The target was a lipoprotein from Conyzicola, possibly just one domain of it: MLVSALAASGCAPEGPKADEKPSPTATPLFASDEEALAAAEEAYAAYVQLTDAILAAGGSGIERLGEVAAGQQLRTDADEIGELATLGYRTVGQTTFSDFALQGYDRDGADGIAVVTAYVCEDVSGVDVLDANGISVVEVSRPDRAKYEVTFDSATPASSQLLVSLRQPWVEPEC

The starting binder was a nanobody (VHH) of 113 residues: EVQLVESGGGVVQPGGSLRLSCVASRILSDDAYMAWYRQTPGNQRDWLATIVGDSITSYADSVKGRFTVSRDNAKNTVYLQMNSLRPEDTALYYCRDLYFNYWGQGTLVTVSS

Structure prediction before any mutation:
Amino acid sequence: MLVSALAASGCAPEGPKADEKPSPTATPLFASDEEALAAAEEAYAAYVQLTDAILAAGGSGIERLGEVAAGQQLRTDADEIGELATLGYRTVGQTTFSDFALQGYDRDGADGIAVVTAYVCEDVSGVDVLDANGISVVEVSRPDRAKYEVTFDSATPASSQLLVSLRQPWVEPEC
Amino acid sequence: EVQLVESGGGVVQPGGSLRLSCVASRILSDDAYMAWYRQTPGNQRDWLATIVGDSITSYADSVKGRFTVSRDNAKNTVYLQMNSLRPEDTALYYCRDLYFNYWGQGTLVTVSS
Repeated sequence: MLVSALAASGCAPEGPKADEKPSPTATPLFASDEEALAAAEEAYAAYVQLTDAILAAGGSGIERLGEVAAGQQLRTDADEIGELATLGYRTVGQTTFSDFALQGYDRDGADGIAVVTAYVCEDVSGVDVLDANGISVVEVSRPDRAKYEVTFDSATPASSQLLVSLRQPWVEPEC
Repeated sequence: EVQLVESGGGVVQPGGSLRLSCVASRILSDDAYMAWYRQTPGNQRDWLATIVGDSITSYADSVKGRFTVSRDNAKNTVYLQMNSLRPEDTALYYCRDLYFNYWGQGTLVTVSS
């Protein structure tokens, strides 16, 4: 009766260690700065259009914000829209933008974070914010235009579709 | 920083059900946007479902009515209940925290006889 299962010394395969290397540069999401800028501008247009629509609807559709935003910008917008919705506020009119310009495109970004950064001038002169009684709460001192630095992430790994991940006020050059 | 770990994948027959779990390494905020995606070889990840907070949900047309996303705050976990599974649901399934743009490593679901 043979019971010894041999403890054959197998080779324990030793996983290669993590020197991780060398995944060399992955294929860039865009072939040129011009393509990266165009993708970012398209993503910004979608972002402005959807956020305007959600605000005009008093917060309805807020679950769709993840289609155009991620990261810190998603948190900021969700918090702001949620607060306005709780107060019964909504907007009328549409935000426009111009002077969209590339600050940088990270061809080697491995994780799809901060793939493109751009500057933009937003114009809110056509946008009103109404309280629950339909009365404007916009202060007369609100500037019509403001400049932002905007950061974009890929929508999913290796996707050339971008999402807005951060908008920070920017002062120079002025709009 | 959040790490997300999916589990619950496996092999199941057509018409069967599975529940996937996504456990976060830190407490998720009460209003977090959490989502499920899936990926087949050679394709980009496809969005399936989003849950905002613990109750506001949205679904892709391909899974609406069959999949349900939910969240258990006491366990810091997001679930994907998958019913009426079909062979075309075979994929690697990912959880994502959209607030911090983090992904899990994926869990494999295979639907085959």

Residues are numbered sequentially along each chain, with no antibody numbering scheme. All structures and outcomes here were computed, and none was tested by experiment.

The site had a helical side, spanning target I62 to D79, and a side of strand and loop, spanning target D153 to L163, along with I113. The binder met the helices with CDR1 residue Y33, CDR2 residues V52 and I56, and CDR3 residues L98, Y99 and F100. Its R96 and N101 hydrogen-bonded to the other side, where framework residues Y37, Q44, R45 and W103 covered target T156, P157 and S159. Each variant was built on the incumbent, the best design up to that point.

## Variant 1: position 33

Y33->I moved predicted binding sharply downward. Binder Y33 had rested against target E63, L74 and A78 and hydrogen-bonded to the backbone of I62. With isoleucine, the binder could not be placed reliably. A short, branched side chain probably could not replace the ring's reach and flat surface.

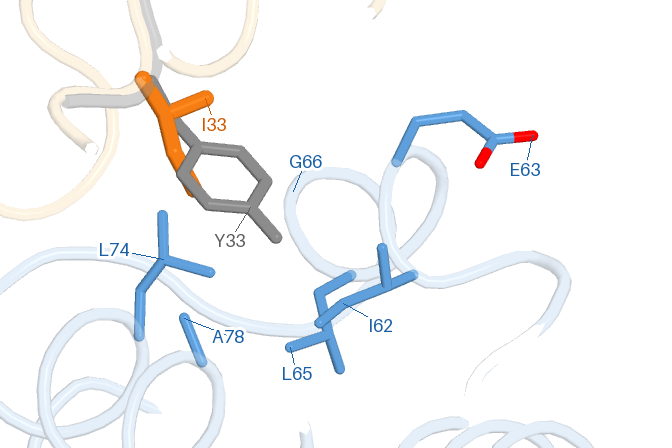
Y33->I is laid onto the earlier pose near target I62, E63, L74 and A78, with the old side chain gray, the new one orange and target residues blue. These views use one predicted model apiece and draw its polar contacts as dashes; the discussion ignores those that don't recur across predictions.

## Variant 2: positions 31 and 99

For D31->E/Y99->R, the predicted call was greatly reduced binding. Binder D31, in CDR1, sat near the like charge of target D79, and glutamate kept that charge. Binder Y99 had lain across target L74, R75 and A78, so arginine risked repelling R75. No dependable complex emerged, and either edit could have been responsible.

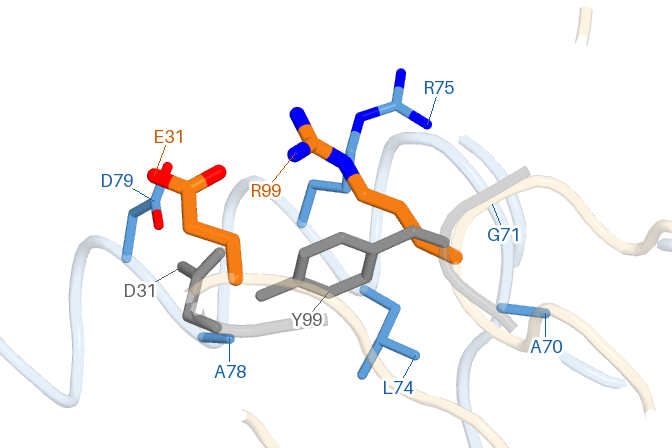
D31->E/Y99->R is overlaid on the earlier pose beside target L74, R75, A78 and D79.

## Variant 3: positions 58 and 99

The S58->Y/Y99->K variant looked like a large step backward in the prediction. Binder S58, in CDR2, had only grazed target E63, and tyrosine added considerable bulk there. Lysine again replaced the ring beside target R75 with a positive charge. The binder's position became uncertain, consistent with a charge mismatch, though the second edit clouded that inference.

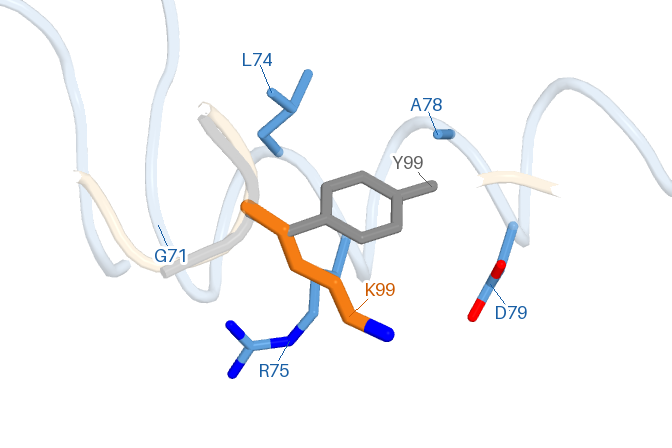
Y99->K is superposed on the earlier pose near target L74, R75 and A78.

## Variant 4: positions 33 and 98

Once Y33->A/L98->T was introduced, the nanobody became a much weaker predicted binder, with no trustworthy placement. Alanine removed the ring that had covered target E63, L74 and A78. Threonine put a branch next to the binder backbone at 98, which had hydrogen-bonded to the backbone of target G71. Both changes could plausibly have hurt.

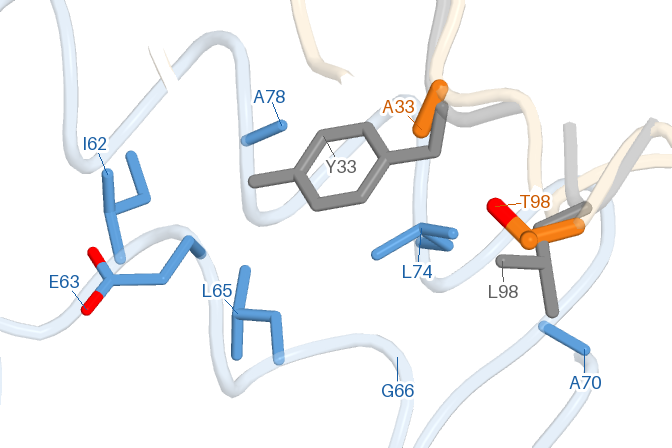
Y33->A/L98->T is laid onto the earlier pose among target E63, A70, L74 and A78.

## Variant 5: position 96

The R96->K variant was predicted to bind less tightly than the incumbent. Lysine kept the hydrogen bond to the backbone of target A155, and binder L98 even gained contact with target L74. The contacts therefore did not explain the decline, although arginine's broad, flat tip may have fitted better than a small amine.

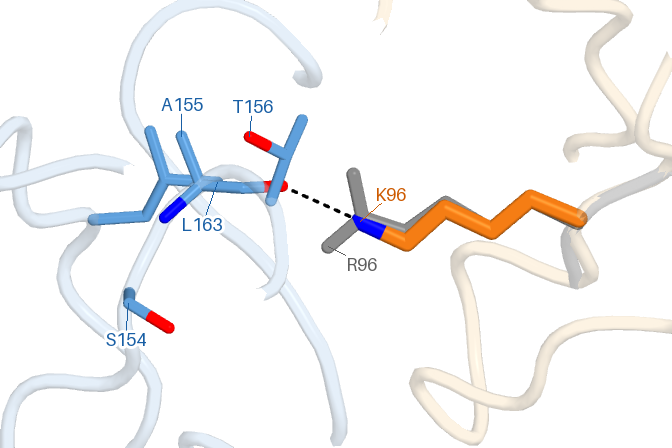
R96->K is shown beside target S154, A155, T156 and L163.

## Variant 6: position 99

Y99->F moved predicted binding sharply upward, and this variant became the incumbent. Phenylalanine kept the contacts with target L74, R75 and A78, along with the hydrogen bond from the binder backbone to R75. Binder D31 also no longer sat close to target D79.

The tyrosine hydroxyl had shown no hydrogen bond to the target. Burying an unpaired polar group costs energy, so its removal may have helped while the ring went on covering the same surface.

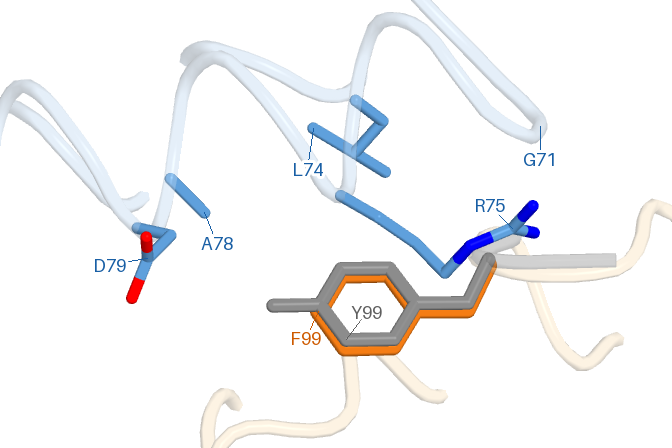
Y99->F is shown against target L74, R75, A78 and D79.

## Variant 7: positions 33 and 56

For Y33->W/I56->Y, the predicted call was much poorer binding. In the incumbent, binder Y33 touched target L65 as well as its earlier partners, and binder I56 leaned on target E63. Enlarging both may have crowded the area around E63, but the complex was too uncertain to confirm a clash.

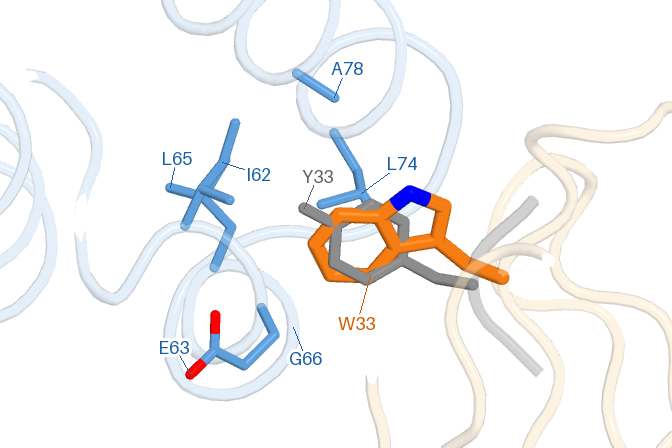
Y33->W is shown near target I62, E63, L65, L74 and A78.

## Variant 8: positions 33 and 52

The Y33->F/V52->S variant looked like a major setback in the prediction and settled into no reliable arrangement. Phenylalanine lacked the hydroxyl for bonding to the backbone of target I62, while serine shrank the nonpolar surface that binder V52 had offered target E63. Their separate costs could not be told apart.

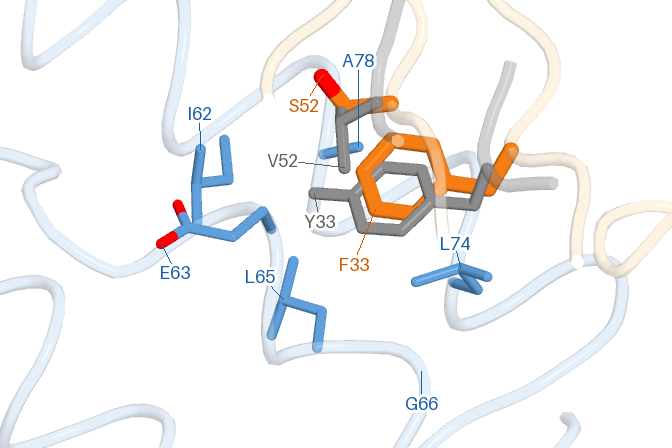
Y33->F/V52->S is shown around target I62, E63, L65 and L74.

## Variant 9: positions 33 and 98

With Y33->W/L98->H, the nanobody was expected to bind far more weakly. Tryptophan reached target G66 but lost the bond to I62, and histidine kept the backbone bond to G71 while touching L74. Elsewhere, binder F99 lost its bond to target R75, binder F100 lost its packing there, and binder D31 approached target D79 again. New contacts at the edited positions did not guarantee a better fit overall.

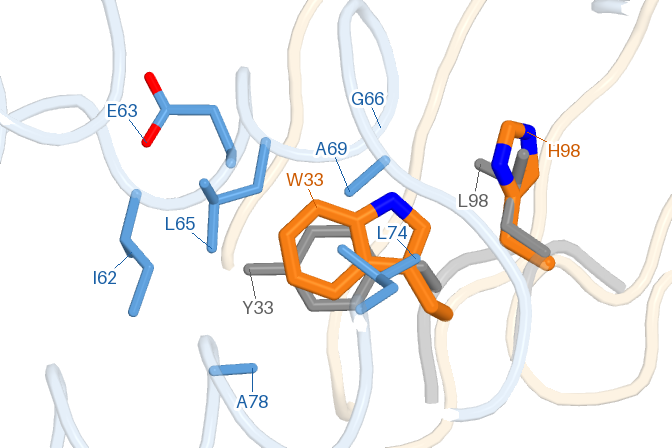
Y33->W/L98->H is shown with target I62, E63, G66 and L74.

## Variant 10: positions 99 and 101

The F99->L/N101->I variant was predicted to bind far less tightly than the incumbent, and its placement was unresolved. Leucine offered target L74, R75 and A78 less surface than a ring. Binder N101 had touched target I113 and hydrogen-bonded to D153, a bond that an isoleucine side chain cannot make. Either loss might have mattered.

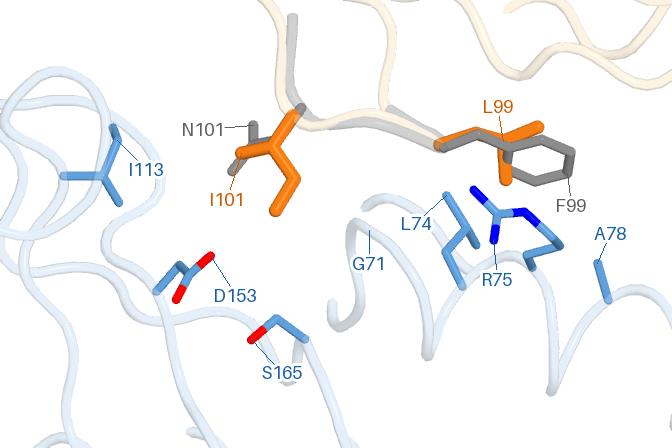
F99->L/N101->I is shown near target L74, R75, I113 and D153.

## Variant 11: positions 98 and 99

L98->Y/F99->L sent predicted binding steeply downward. The pair shifted the aromatic ring one place along CDR3, toward the backbone bond with target G71 and away from the patch on L74, R75 and A78. No convincing complex formed. Leucine at 99 had now appeared in two poor variants, though never alone.

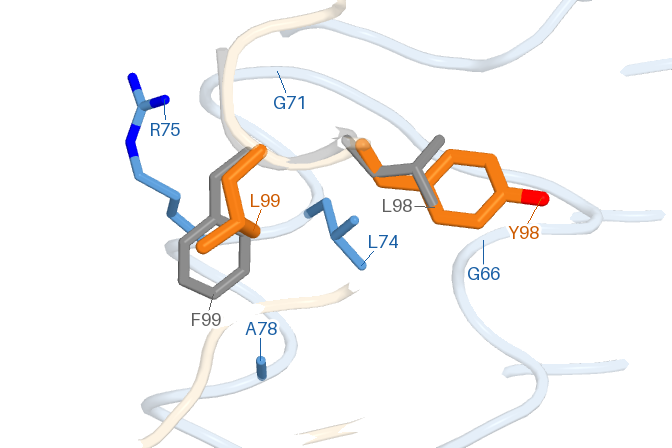
L98->Y/F99->L is shown beside target G66, G71, L74 and R75.

## Variant 12: positions 58 and 101

For S58->Y/N101->Q, the predicted call was a large loss of binding, without a dependable docked position. Glutamine kept the amide of binder N101 but lengthened its reach, possibly spoiling the bond to target D153. Tyrosine again added bulk near target E63, so the cause remained ambiguous.

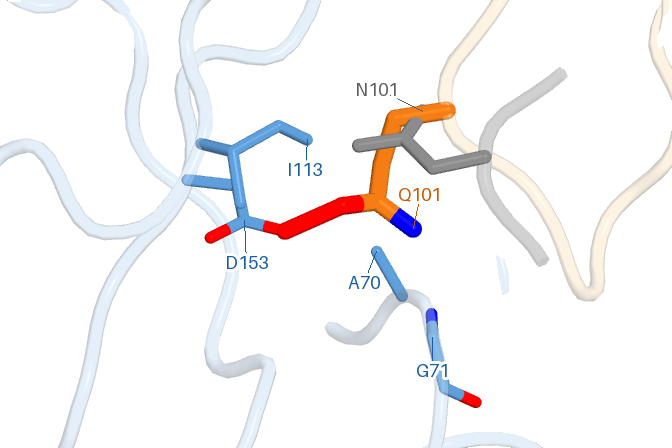
N101->Q is shown near target A70, G71, I113 and D153.

## Variant 13: positions 33 and 98

The Y33->F/L98->Y variant looked like an improvement in the prediction and became the incumbent. Binder Y98 kept the backbone bond to target G71 and laid its ring on G66, A70 and L74. Glycine and alanine leave shallow surface exposed, which a flat ring can cover well. Binder F33 stayed on target E63, L65 and L74 but gave up I62 and A78.

Binder F99 lost target A78 and its bond to R75, binder F100 eased off R75, and binder D31 neared target D79 again. The new packing apparently outweighed these costs. Both edits had appeared in poor variants, which cast suspicion on their partners there, V52->S and F99->L.

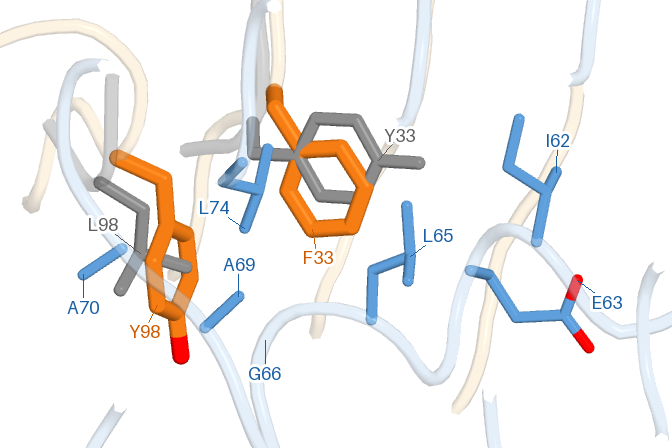
Y33->F/L98->Y is shown against target E63, L65, G66, A70 and L74.

## Variant 14: positions 98 and 100

Once Y98->F/F100->Y was introduced, the nanobody became a tighter predicted binder, and both edits were carried forward. Binder F98 kept the same contacts with target G66, A70, G71 and L74, and binder F33 gained G66. Binder residue 100 only brushed target R75 before and after. Moving a hydroxyl from a packed position to a peripheral one may have helped, but neither edit was isolated.

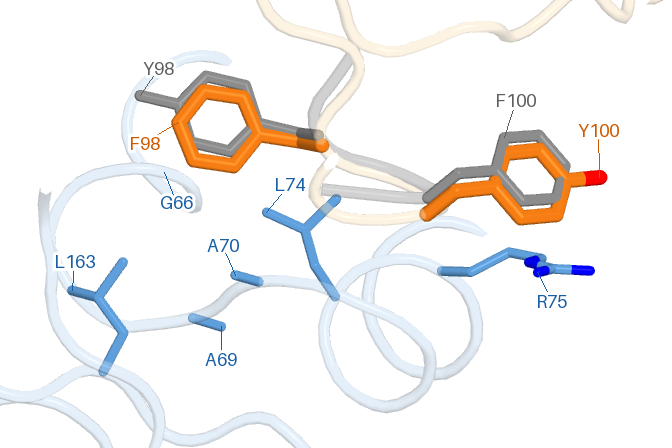
Y98->F/F100->Y is shown near target G66, A70, L74 and R75.

## Variant 15: position 100

The Y100->W variant was predicted to bind much less tightly than the incumbent. Tryptophan, like tyrosine, only skimmed target R75, so the contacts offered no explanation. The larger ring may have disturbed CDR3 itself.

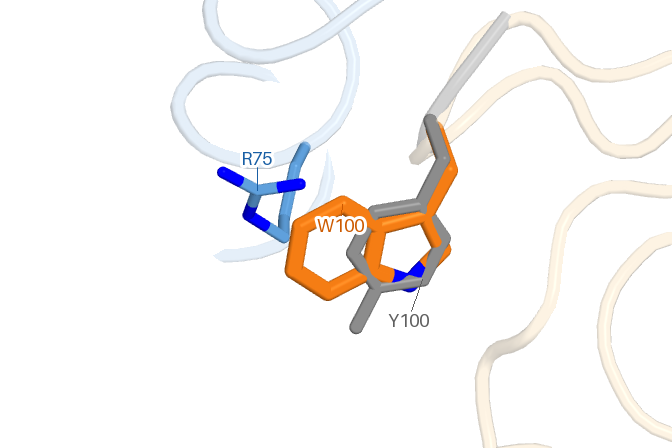
Y100->W is shown next to target R75.

## Variant 16: positions 33 and 98

F33->Y/F98->M left predicted binding about level, and the incumbent stayed. Binder Y33 hydrogen-bonded to the backbone of target I62, E63, L65 and G66, though it no longer packed against L65. Methionine kept target G66, L74 and the G71 bond but lost A70. Binder S58 gained target E63, and binder F99 regained A78. The gains and losses may have cancelled.

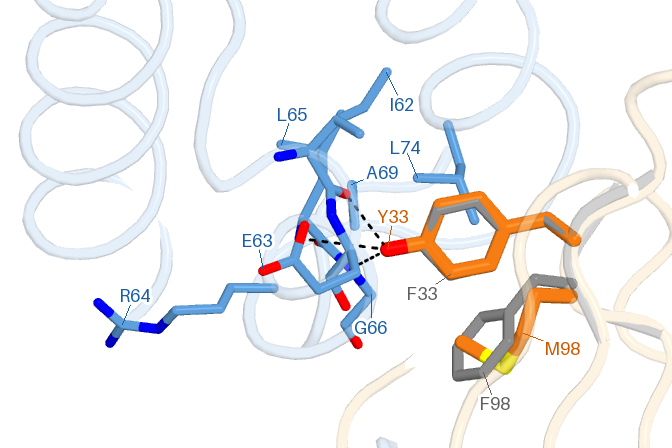
F33->Y/F98->M is shown among target I62, E63, L65, G66 and L74.

## Variant 17: position 98

For F98->I, the predicted call was greatly reduced binding, with no reliable placement. The ring had covered target G66, A70 and L74. Since leucine and methionine had both been workable here, losing the ring was probably only part of the cause. Isoleucine, like threonine, branches next to the backbone and may have hindered the bond to target G71.

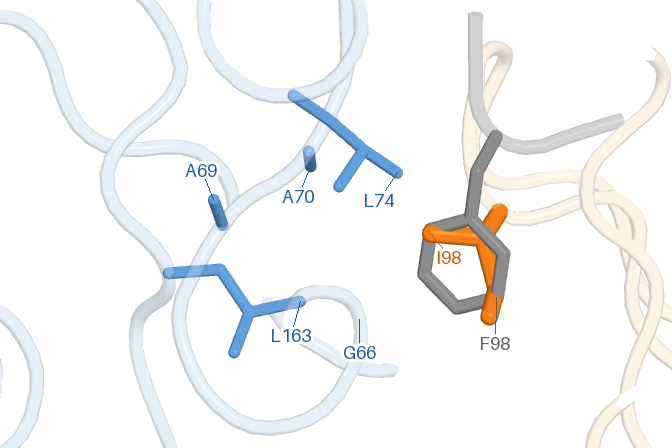
F98->I is shown near target G66, A69, A70 and L74.

## The resulting design

The best design was variant 14, which carried Y33->F/L98->F/Y99->F/F100->Y relative to the start: EVQLVESGGGVVQPGGSLRLSCVASRILSDDAFMAWYRQTPGNQRDWLATIVGDSITSYADSVKGRFTVSRDNAKNTVYLQMNSLRPEDTALYYCRDFFYNYWGQGTLVTVSS

It was predicted to bind far better than the starting nanobody, and its interface was modelled with confidence.

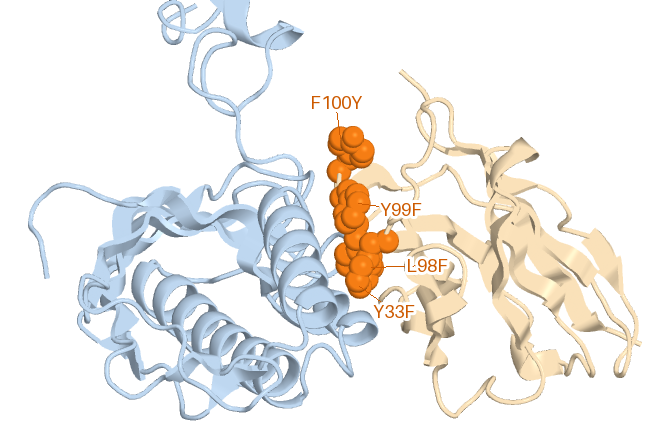
The whole final complex is shown with the target pale blue, the binder pale orange and the changed side chains as orange spheres.

## What the target wanted

The predictions favored aromatic rings at binder 33, 98 and 99, gathered around target L74. Position 33 suited phenylalanine or tyrosine, while isoleucine, alanine and tryptophan appeared only in much poorer variants. Position 98 did best with phenylalanine over target G66 and A70 and its backbone bonded to G71. Methionine was workable alongside Y33, but branching next to the backbone was disfavored. At 99, phenylalanine against target L74 and R75 gave the clearest single gain, and positive charges and leucine fared badly, though only in paired edits.

Around that core, the predictions favored arginine over lysine at binder 96, facing target A155, and tyrosine over tryptophan at 100. They also supported, less directly, keeping binder N101 for target D153, keeping V52 and I56 against target E63, and avoiding tyrosine at 58. Binder Y37, Q44, R45 and W103 covered target T156, P157 and S159 but were never varied, and the like charges of binder D31 and target D79 remained unresolved.